The target is a histidine kinase from Leptospira, possibly a single domain of it.

Target sequence: MAKSFQDLDQKLTELIQTRSQITLQSSRMNSKLEHYVLKVITEILTKVGQTRYIEMLYTITKEMSINGVKANQKRVFFEDEGLDIRNPEHYEKGITAFKAKFSEKMVDEYGKRCLARGISVKLNITYTNEGLVVEVTNNTPVIQEEEERMREKNEKGNVI

Starting minibinder, 63 residues: MYRIEYVRRSPDGSTTRTTLEFTDRDAYFAEAMRLAKDEDVDLELRIPDQGFGIVLRLFRPLS

The two are predicted to dock like this:
């Protein structure tokens, strides 16, 4: 695992140096995603000479990603409980129940359920010497090929 | 000058657009974090553009 992790880091570094867009996609916010978000932001901002923004950008991007994952988990929770999130009466009941269940253990479980439903959060980072755009999008389909696409995206760019 | 633009969605489907500007970095960061947690908000943050611009966007695509 540590050996494989270090090999992936090297590949990502090479991709950052040769591309102008990096996409990260995950159904859950875990230590691996946090590592890659920090690494991507750090190396991109280092490349463009703007290291003073690393901490601020990472912190905000992490929070946006956490929010997106939670929104996806809430949607799956409503579906699993047979509640329509668009129905005001169901919404109030469901939010109360969701908050009562939302613990570290349930966060991990609903992350797995999001993955099983093919739902993820996508971070798209576009960069030049003149600027950086970070886009966080929730409720994004996960295609079966996406796990292998982290390696293939190093060569082909982002695809749905 | 730090800028936050956000669109808040109401239950009836209507939207409101708000623009906030800050000179204080800590105030900007605190408000950005607060809005980033709000599930009814699409958010755009702009960090000062002196030859390098940073934009962060949080989108909720149509379901």
């Amino acid at each position: 695992m540590a050996k494989s992790f270090q090999d992936l880091d090297q590949k990502l570094t090479e991709l950052i140096q040769t591309r102008s867009q990096i996409t990260l996609q995950s159904s859950r916010m875990n230590s691996k995603l946090e590592h890659y978000v920090l690494k991507v932001i750090t190396e991109i901002l280092t490349k463009v000479g703007q290291t003073r923004y690393i901490e601020m950008l990472y912190t905000i991007t992490k929070e946006m990603s956490i929010n997106g994952v939670k929104a996806n988990q809430k949607r799956v929770f409503f579906e699993d409980e047979g509640l329509d999130i668009r129905n005001p009466e169901h919404y109030e009941k469901g939010i109360t129940a969701f908050k009562a269940k939302f613990s570290e253990k349930m966060v991990d479980e609903y992350g797995k359920r999001c993955l099983a439903r093919g739902i993820s959060v996508k971070l798209n980072i576009t960069y030049t010497n003149e600027g950086l755009v970070v886009e966080v999008t929730n409720n994004t389909p996960v295609i079966q090929e996406e796990e292998e696409r982290m390696r293939e995206k190093n060569e082909k760019g982002n695809v749905i | 000058m730090y800028r936050i633009e956000y669109v808040r969605r109401s239950p009836d489907g209507s939207t409101t657009r708000t623009t906030l500007e800050f000179t204080d970095r800590d105030a900007y960061f605190a408000e950005a974090m607060r809005l980033a947690k709000d599930e009814d908000v699409d958010l755009e943050l702009r960090i000062p553009d002196q030859g390098f611009g940073i934009v962060l966007r949080l989108f909720r695509p149509l379901s």

Every structure and outcome here is a computer prediction of the interface, with nothing measured in a laboratory.

The first variant changes the binder's phenylalanine 29 to tyrosine, in its helix, and leucine 45 to phenylalanine, in its third strand. It scores below the start, which remains the working design. Phe29 rests against the target's Met56, Thr59 and Ile60, whereas Tyr29 keeps only Met56. Phe45 holds the target's Ile60 but loses Met64. Extra bulk or polarity may fit this largely nonpolar helix face poorly, though neither substitution can be singled out.

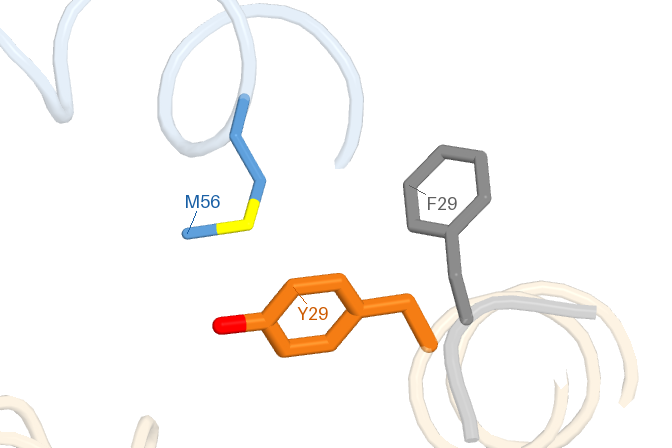
Phenylalanine 29 to tyrosine near target Met56, with the old binder laid onto the new pose, the old side chain gray, the new one orange and the target blue. Each close-up shows one of several predicted models, with close polar atoms joined by dashes; the text goes by what most predictions agree on, which may be fewer bonds.

Changing phenylalanine 59 to asparagine, in the fourth strand, and proline 61 to aspartate, in the following loop, puts the binder ahead in the prediction. Asn59 hydrogen-bonds to the target's Glu135, where the ring only made contact. Pro61 lay against the target's Thr137 and Asn138, while Asp61 hydrogen-bonds to Asn139 and makes a backbone bond with Asn138. Polar residues plausibly suit this polar stretch, and both substitutions are carried forward.

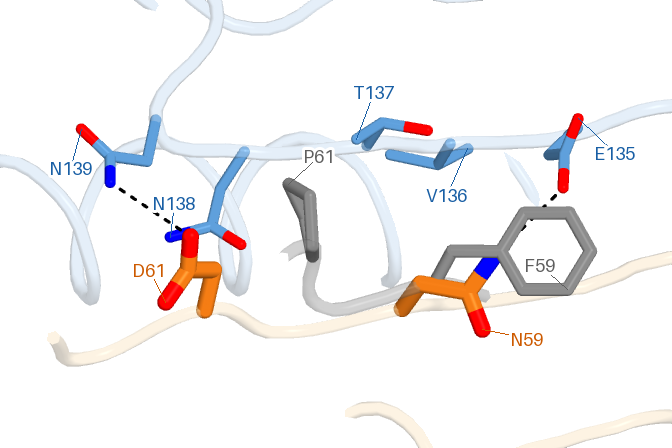
Phenylalanine 59 to asparagine and proline 61 to aspartate, beside target Glu135 through Asn139.

Next come phenylalanine 52 to tyrosine, in the loop before the fourth strand, and leucine 56 to valine, within that strand. The pair underperforms the working design in silico. Tyr52 keeps the ring's contacts with the target's Val48, Gln50 and Asn129 through Leu132, adding hydrogen bonds to the backbone of Thr128 and Gly131. Val56 loses the target's Leu57 and Ile60, which may outweigh anything the new hydroxyl offers.

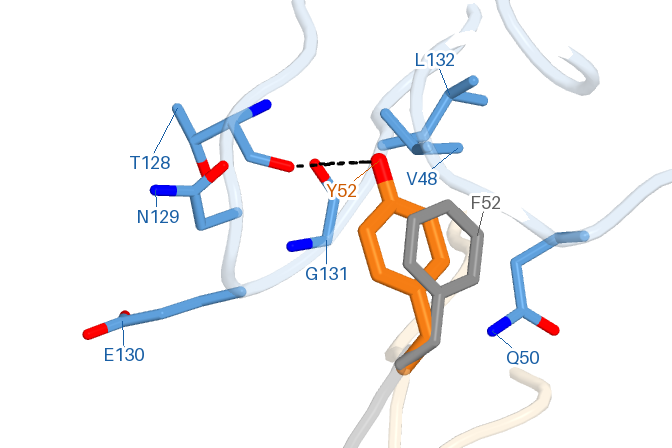
Phenylalanine 52 to tyrosine, with target Val48, Gln50 and Thr128 through Leu132.

Leucine 56 to valine, made alone, also scores below the working design. Leucine reaches Leu57, Ile60 and Met64 on the target's helix, while the shorter valine meets only Met64 and the strand residue Val134. This substitution is enough to cause a setback, probably because leucine's length fills the hydrophobic space more fully. Leu56 stays.

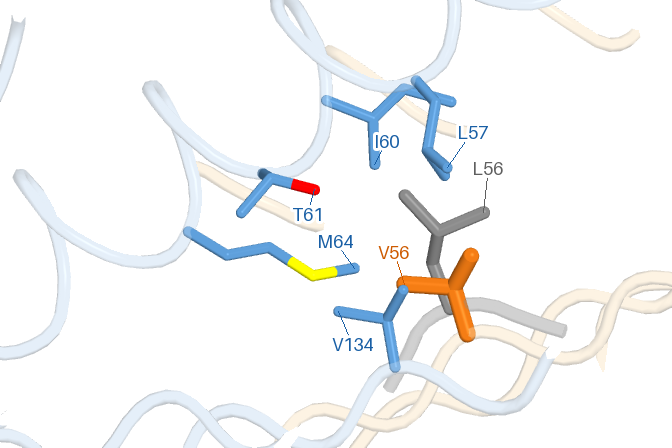
Leucine 56 to valine, among target Leu57, Ile60, Thr61, Met64 and Val134.

With arginine 60 to alanine, in the binder's terminal loop, the variant comes out behind in the prediction. Arg60 lies along the target's Asn67 and hydrogen-bonds to it, whereas alanine merely grazes Asn138. The interaction with Asn67 seems to be worth more than relief from the like charge of the target's nearby Lys74, and arginine is retained.

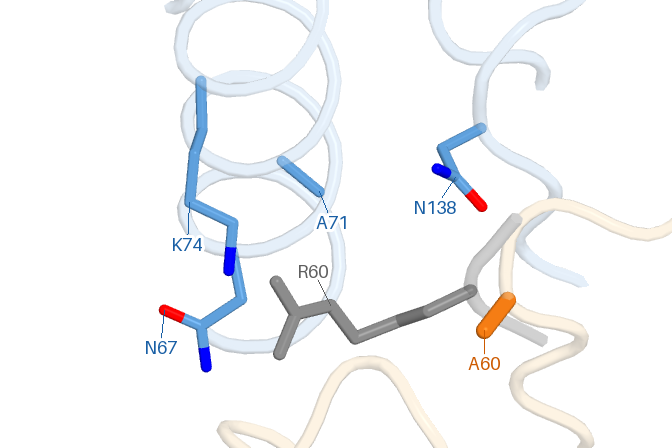
Arginine 60 to alanine, near target Asn67, Ala71, Lys74 and Asn138.

Proline 11 to serine, in a loop, together with isoleucine 54 to leucine, in the fourth strand, underperforms in silico and is set aside. Neither residue at position 11 touches the target consistently. Leu54 keeps the target's Tyr53 and Leu57 and adds Leu132, but the binder's Arg60 lets go of the target's Asn67. That distant loss may matter, since the local contacts do not explain the result.

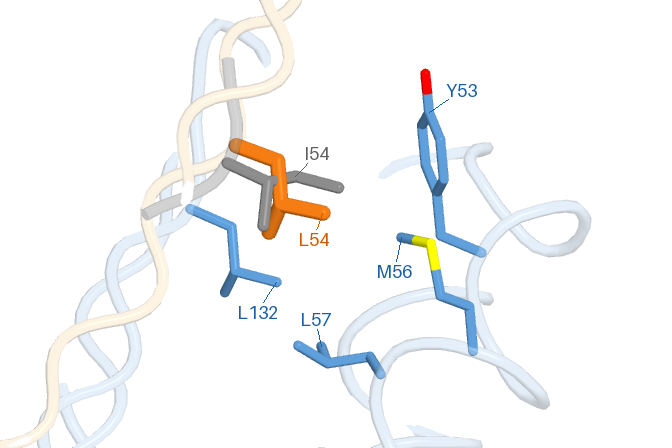
Isoleucine 54 to leucine, with target Tyr53, Met56, Leu57 and Leu132.

The next variant combines alanine 36 to leucine, in the helix, with phenylalanine 52 to tyrosine. It outperforms the working design in silico, and both substitutions are kept. Leu36 preserves alanine's contact with the target's Glu63 and its backbone hydrogen bond to Asn67, and extends to Met64. Tyr52 again bonds to the target backbone at Thr128 and Gly131, this time with the binder's Leu56 in place. Added hydrophobic contact, the anchored hydroxyl or both could account for the gain.

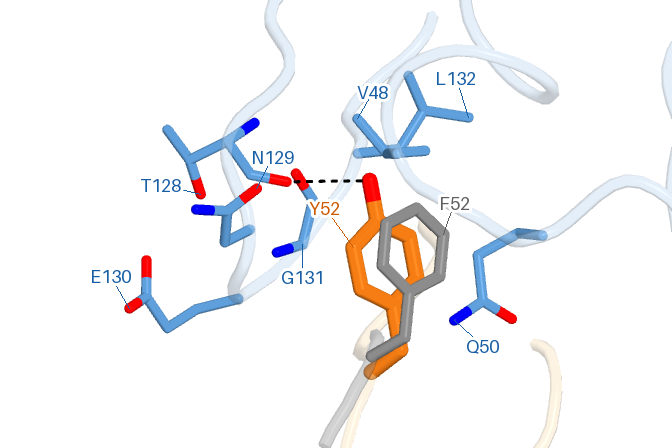
Phenylalanine 52 to tyrosine, beside target Val48, Gln50 and the stretch from Thr128 to Leu132.

Tyrosine 28 to phenylalanine, a lone substitution in the helix, scores above the working design and is adopted. Tyr28 sat against the target's Met56, yet Phe28 only brushes Met56 and Ile60. The gains appear elsewhere: the binder's Arg25 and Met33 meet the target's Met56 and Thr59 respectively, and its Asp49 forms a salt bridge with the target's Arg52. Removing the hydroxyl may let the surrounding surfaces settle together.

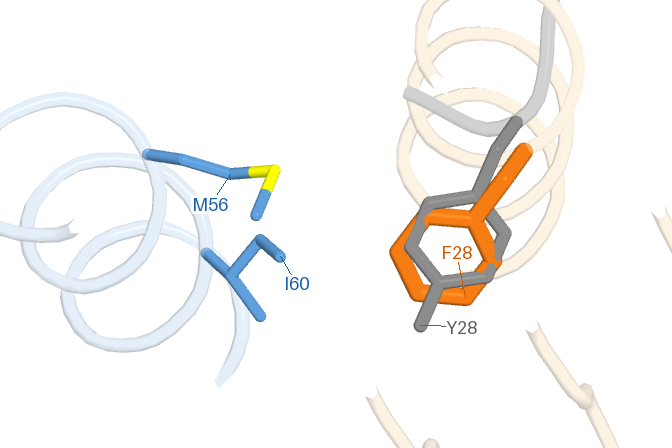
Tyrosine 28 to phenylalanine, near target Met56 and Ile60.

Pairing phenylalanine 28 to leucine with tyrosine 52 to arginine leaves the binder behind in the prediction. Leu28 retains only a glancing contact with the target's Met56. Arg52 skims the site where the ring nestled, without the hydrogen bonds to the target's Thr128 and Gly131, and the binder's neighboring Gly53 loses its backbone pairing with the target's Glu130. A flexible, charged chain looks a poor replacement for that ring, although Leu28 may contribute.

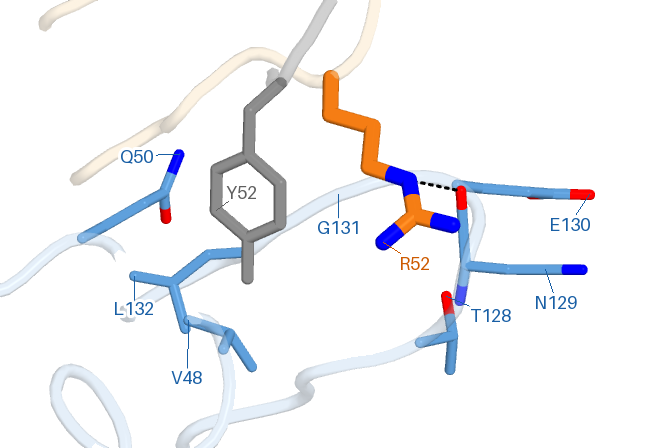
Tyrosine 52 to arginine, with target Val48, Gln50 and Thr128 through Leu132.

A variant with phenylalanine 28 to asparagine and glutamate 39 to lysine, in the loop after the helix, scores far below the working design. Asn28 has no lasting contact with the target, and position 39 only grazes the target's Asn67 with either charge. The binder's Leu45 also loses the target's Met64. These modest changes hardly explain so large a drop. A polar residue at 28 might unsettle the helix, or the charge reversal might be unfavorable.

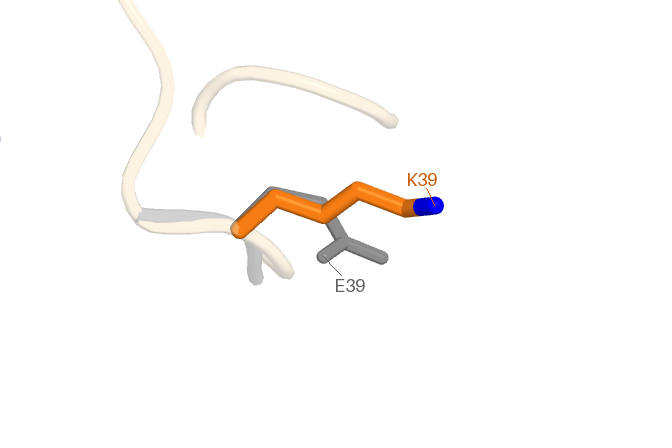
Glutamate 39 to lysine, with no target residue close enough to be drawn.

Proline 11 to isoleucine plus phenylalanine 29 to tyrosine comes out about level, so the working design stands. Pro11, which by now rests on the target's Tyr91, gives way to a side chain that lightly touches the target's Pro88. Tyr29 again keeps the target's Met56 while losing Thr59 and Ile60. Its tolerance here hints that Phe45 was the greater problem in the first variant, though the backgrounds differ.

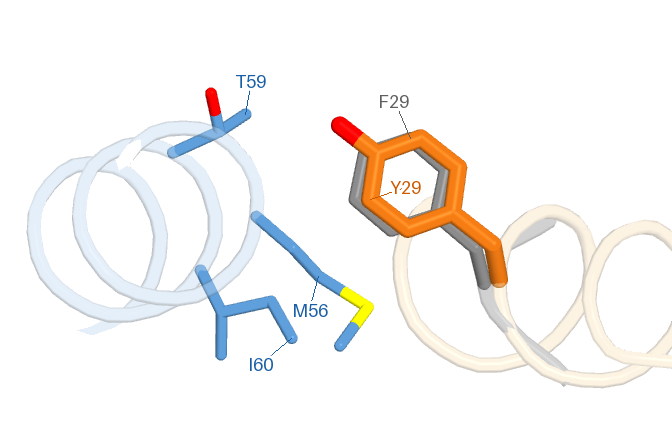
Phenylalanine 29 to tyrosine, beside target Met56, Thr59 and Ile60.

Tyrosine 52 to phenylalanine with asparagine 59 to arginine scores about the same as the working design and is not kept. Phe52 preserves the ring contacts but gives up the hydroxyl's hydrogen bonds. Arg59 maintains backbone pairing with the target's Val136 and Asn138 and forms a salt bridge to Glu135, as the binder's Arg57 loses its own. The ring at 52 may matter more than the hydroxyl, unless the two substitutions offset each other.

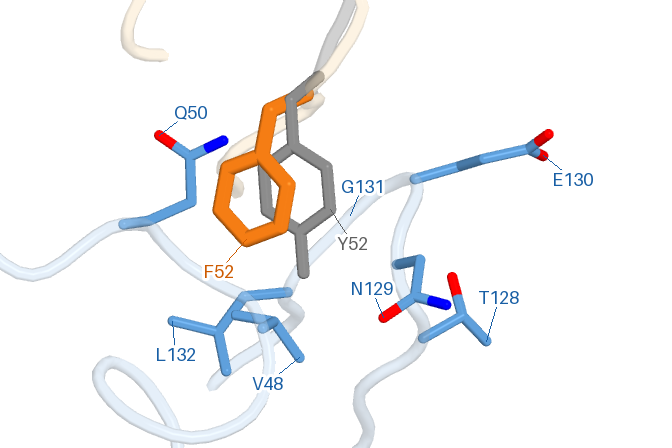
Tyrosine 52 to phenylalanine, near target Val48, Gln50 and Thr128 through Leu132.

In the third strand, leucine 43 to tryptophan underperforms in silico by a wide margin. Leu43 scarcely reaches the target's Met64, while tryptophan presses against it. Meanwhile the binder's Leu45 loses that same methionine, and its Asp49 loses a salt bridge and a hydrogen bond to the target's Arg52 and Tyr53. The bulky ring probably wins its contact by disturbing the fit around it.

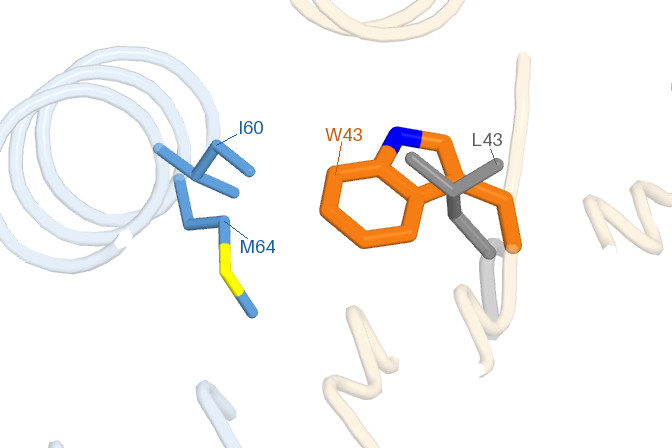
Leucine 43 to tryptophan, with target Ile60 and Met64.

Combining phenylalanine 28 to leucine with aspartate 61 to glycine leaves the prediction roughly unchanged, and neither is adopted. Leu28 again just brushes the target's Met56. Glycine gives up Asp61's salt bridge with the target's Arg75 and its hydrogen bonds to Asn138 and Asn139. These interactions may be worth little because water competes for them, or new contacts between the binder's Arg25 and the target's Tyr53 may compensate.

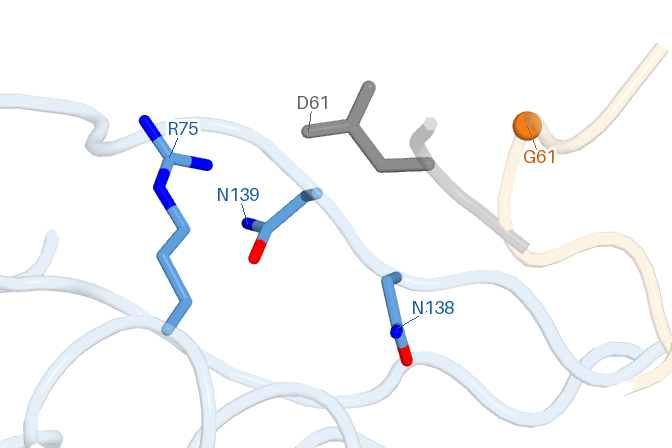
Aspartate 61 to glycine, near target Arg75, Asn138 and Asn139.

On its own, phenylalanine 29 to leucine scores on a par with the working design. Leucine still covers the target's Met56 and Ile60 but misses Thr59, and the binder's Asp49 parts from the target's Arg52 and Tyr53. Neither an aromatic ring at 29 nor those Asp49 contacts appear essential. Phe29 remains.

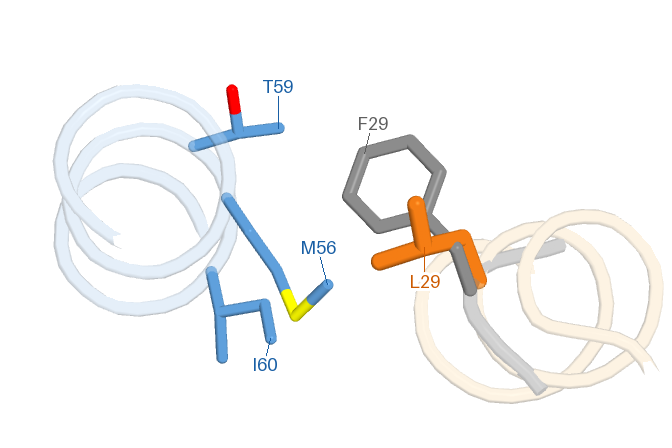
Phenylalanine 29 to leucine, with target Met56, Thr59 and Ile60.

Leucine 58 to glutamine, in the fourth strand, performs about equally in silico and is not carried forward. Both side chains lie against the target's Met64 and Asn67, with glutamine losing Val136 but hydrogen-bonding to Asn67. The position seems to straddle nonpolar and polar surface, where one kind of interaction can replace the other.

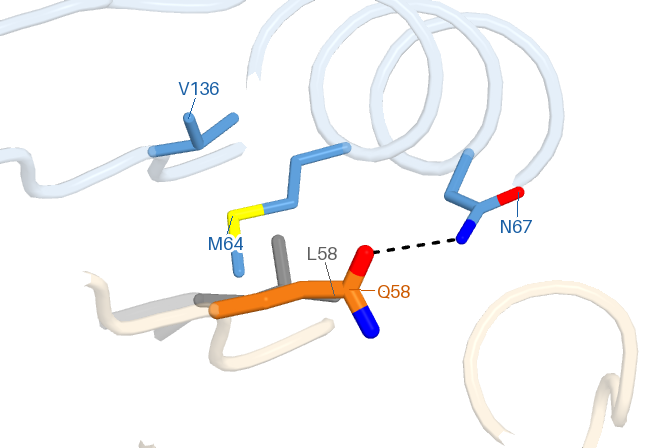
Leucine 58 to glutamine, among target Met64, Asn67 and Val136.

Tyrosine 52 to glutamate, joined by leucine 58 to isoleucine, comes out far behind in the prediction. Glu52 makes only faint contact with the target's Val48 and Glu130, and the binder's Gly53 again loses its backbone pairing. Ile58 keeps the target's Met64 but drops Asn67 and Val136. Losing the ring and placing a negative charge near Glu130 is a plausible cause, although the branched isoleucine may share responsibility.

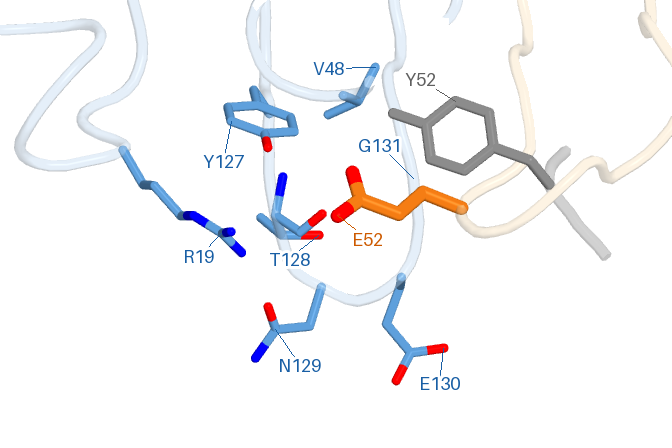
Tyrosine 52 to glutamate, with target Arg19, Val48 and Tyr127 through Gly131.

The best design overall carries tyrosine 28 to phenylalanine, alanine 36 to leucine, phenylalanine 52 to tyrosine, phenylalanine 59 to asparagine and proline 61 to aspartate. It scores far above the start, and its interface is predicted with confidence.

Final sequence: MYRIEYVRRSPDGSTTRTTLEFTDRDAFFAEAMRLLKDEDVDLELRIPDQGYGIVLRLNRDLS

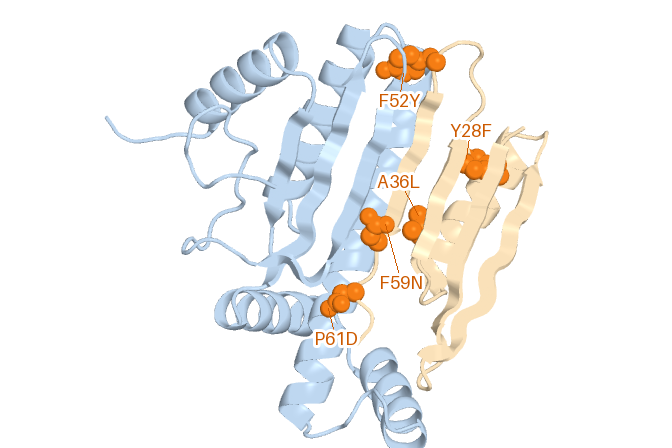
The whole final complex, with the target pale blue, the binder pale orange and the side chains that differ from the start as orange spheres.

Against this target, the predictions favor a binder whose fourth strand pairs, through the backbone of positions 53, 55, 57 and 59, with the target from Glu130 to Asn138. Beside that pairing, hydrophobic side chains at binder positions 29, 36, 45, 54 and 56 cover the target's helix from Tyr53 to Met64. The clearest preferences are leucine over valine at 56, phenylalanine over tyrosine at 28, and arginine over alanine at 60, facing the target's Asn67. An aromatic ring appears favored at 52, though every change there came with a second substitution.

Polar residues at 59 and 61 are favored as a pair, but variants with Arg59 or Gly61 hold level, as do leucine at 29 and glutamine at 58. The predictions argue against tryptophan at 43 and, less certainly because the substitutions were paired, against a charged residue at 52, phenylalanine at 45, Ser11 with Leu54, and Asn28 with Lys39.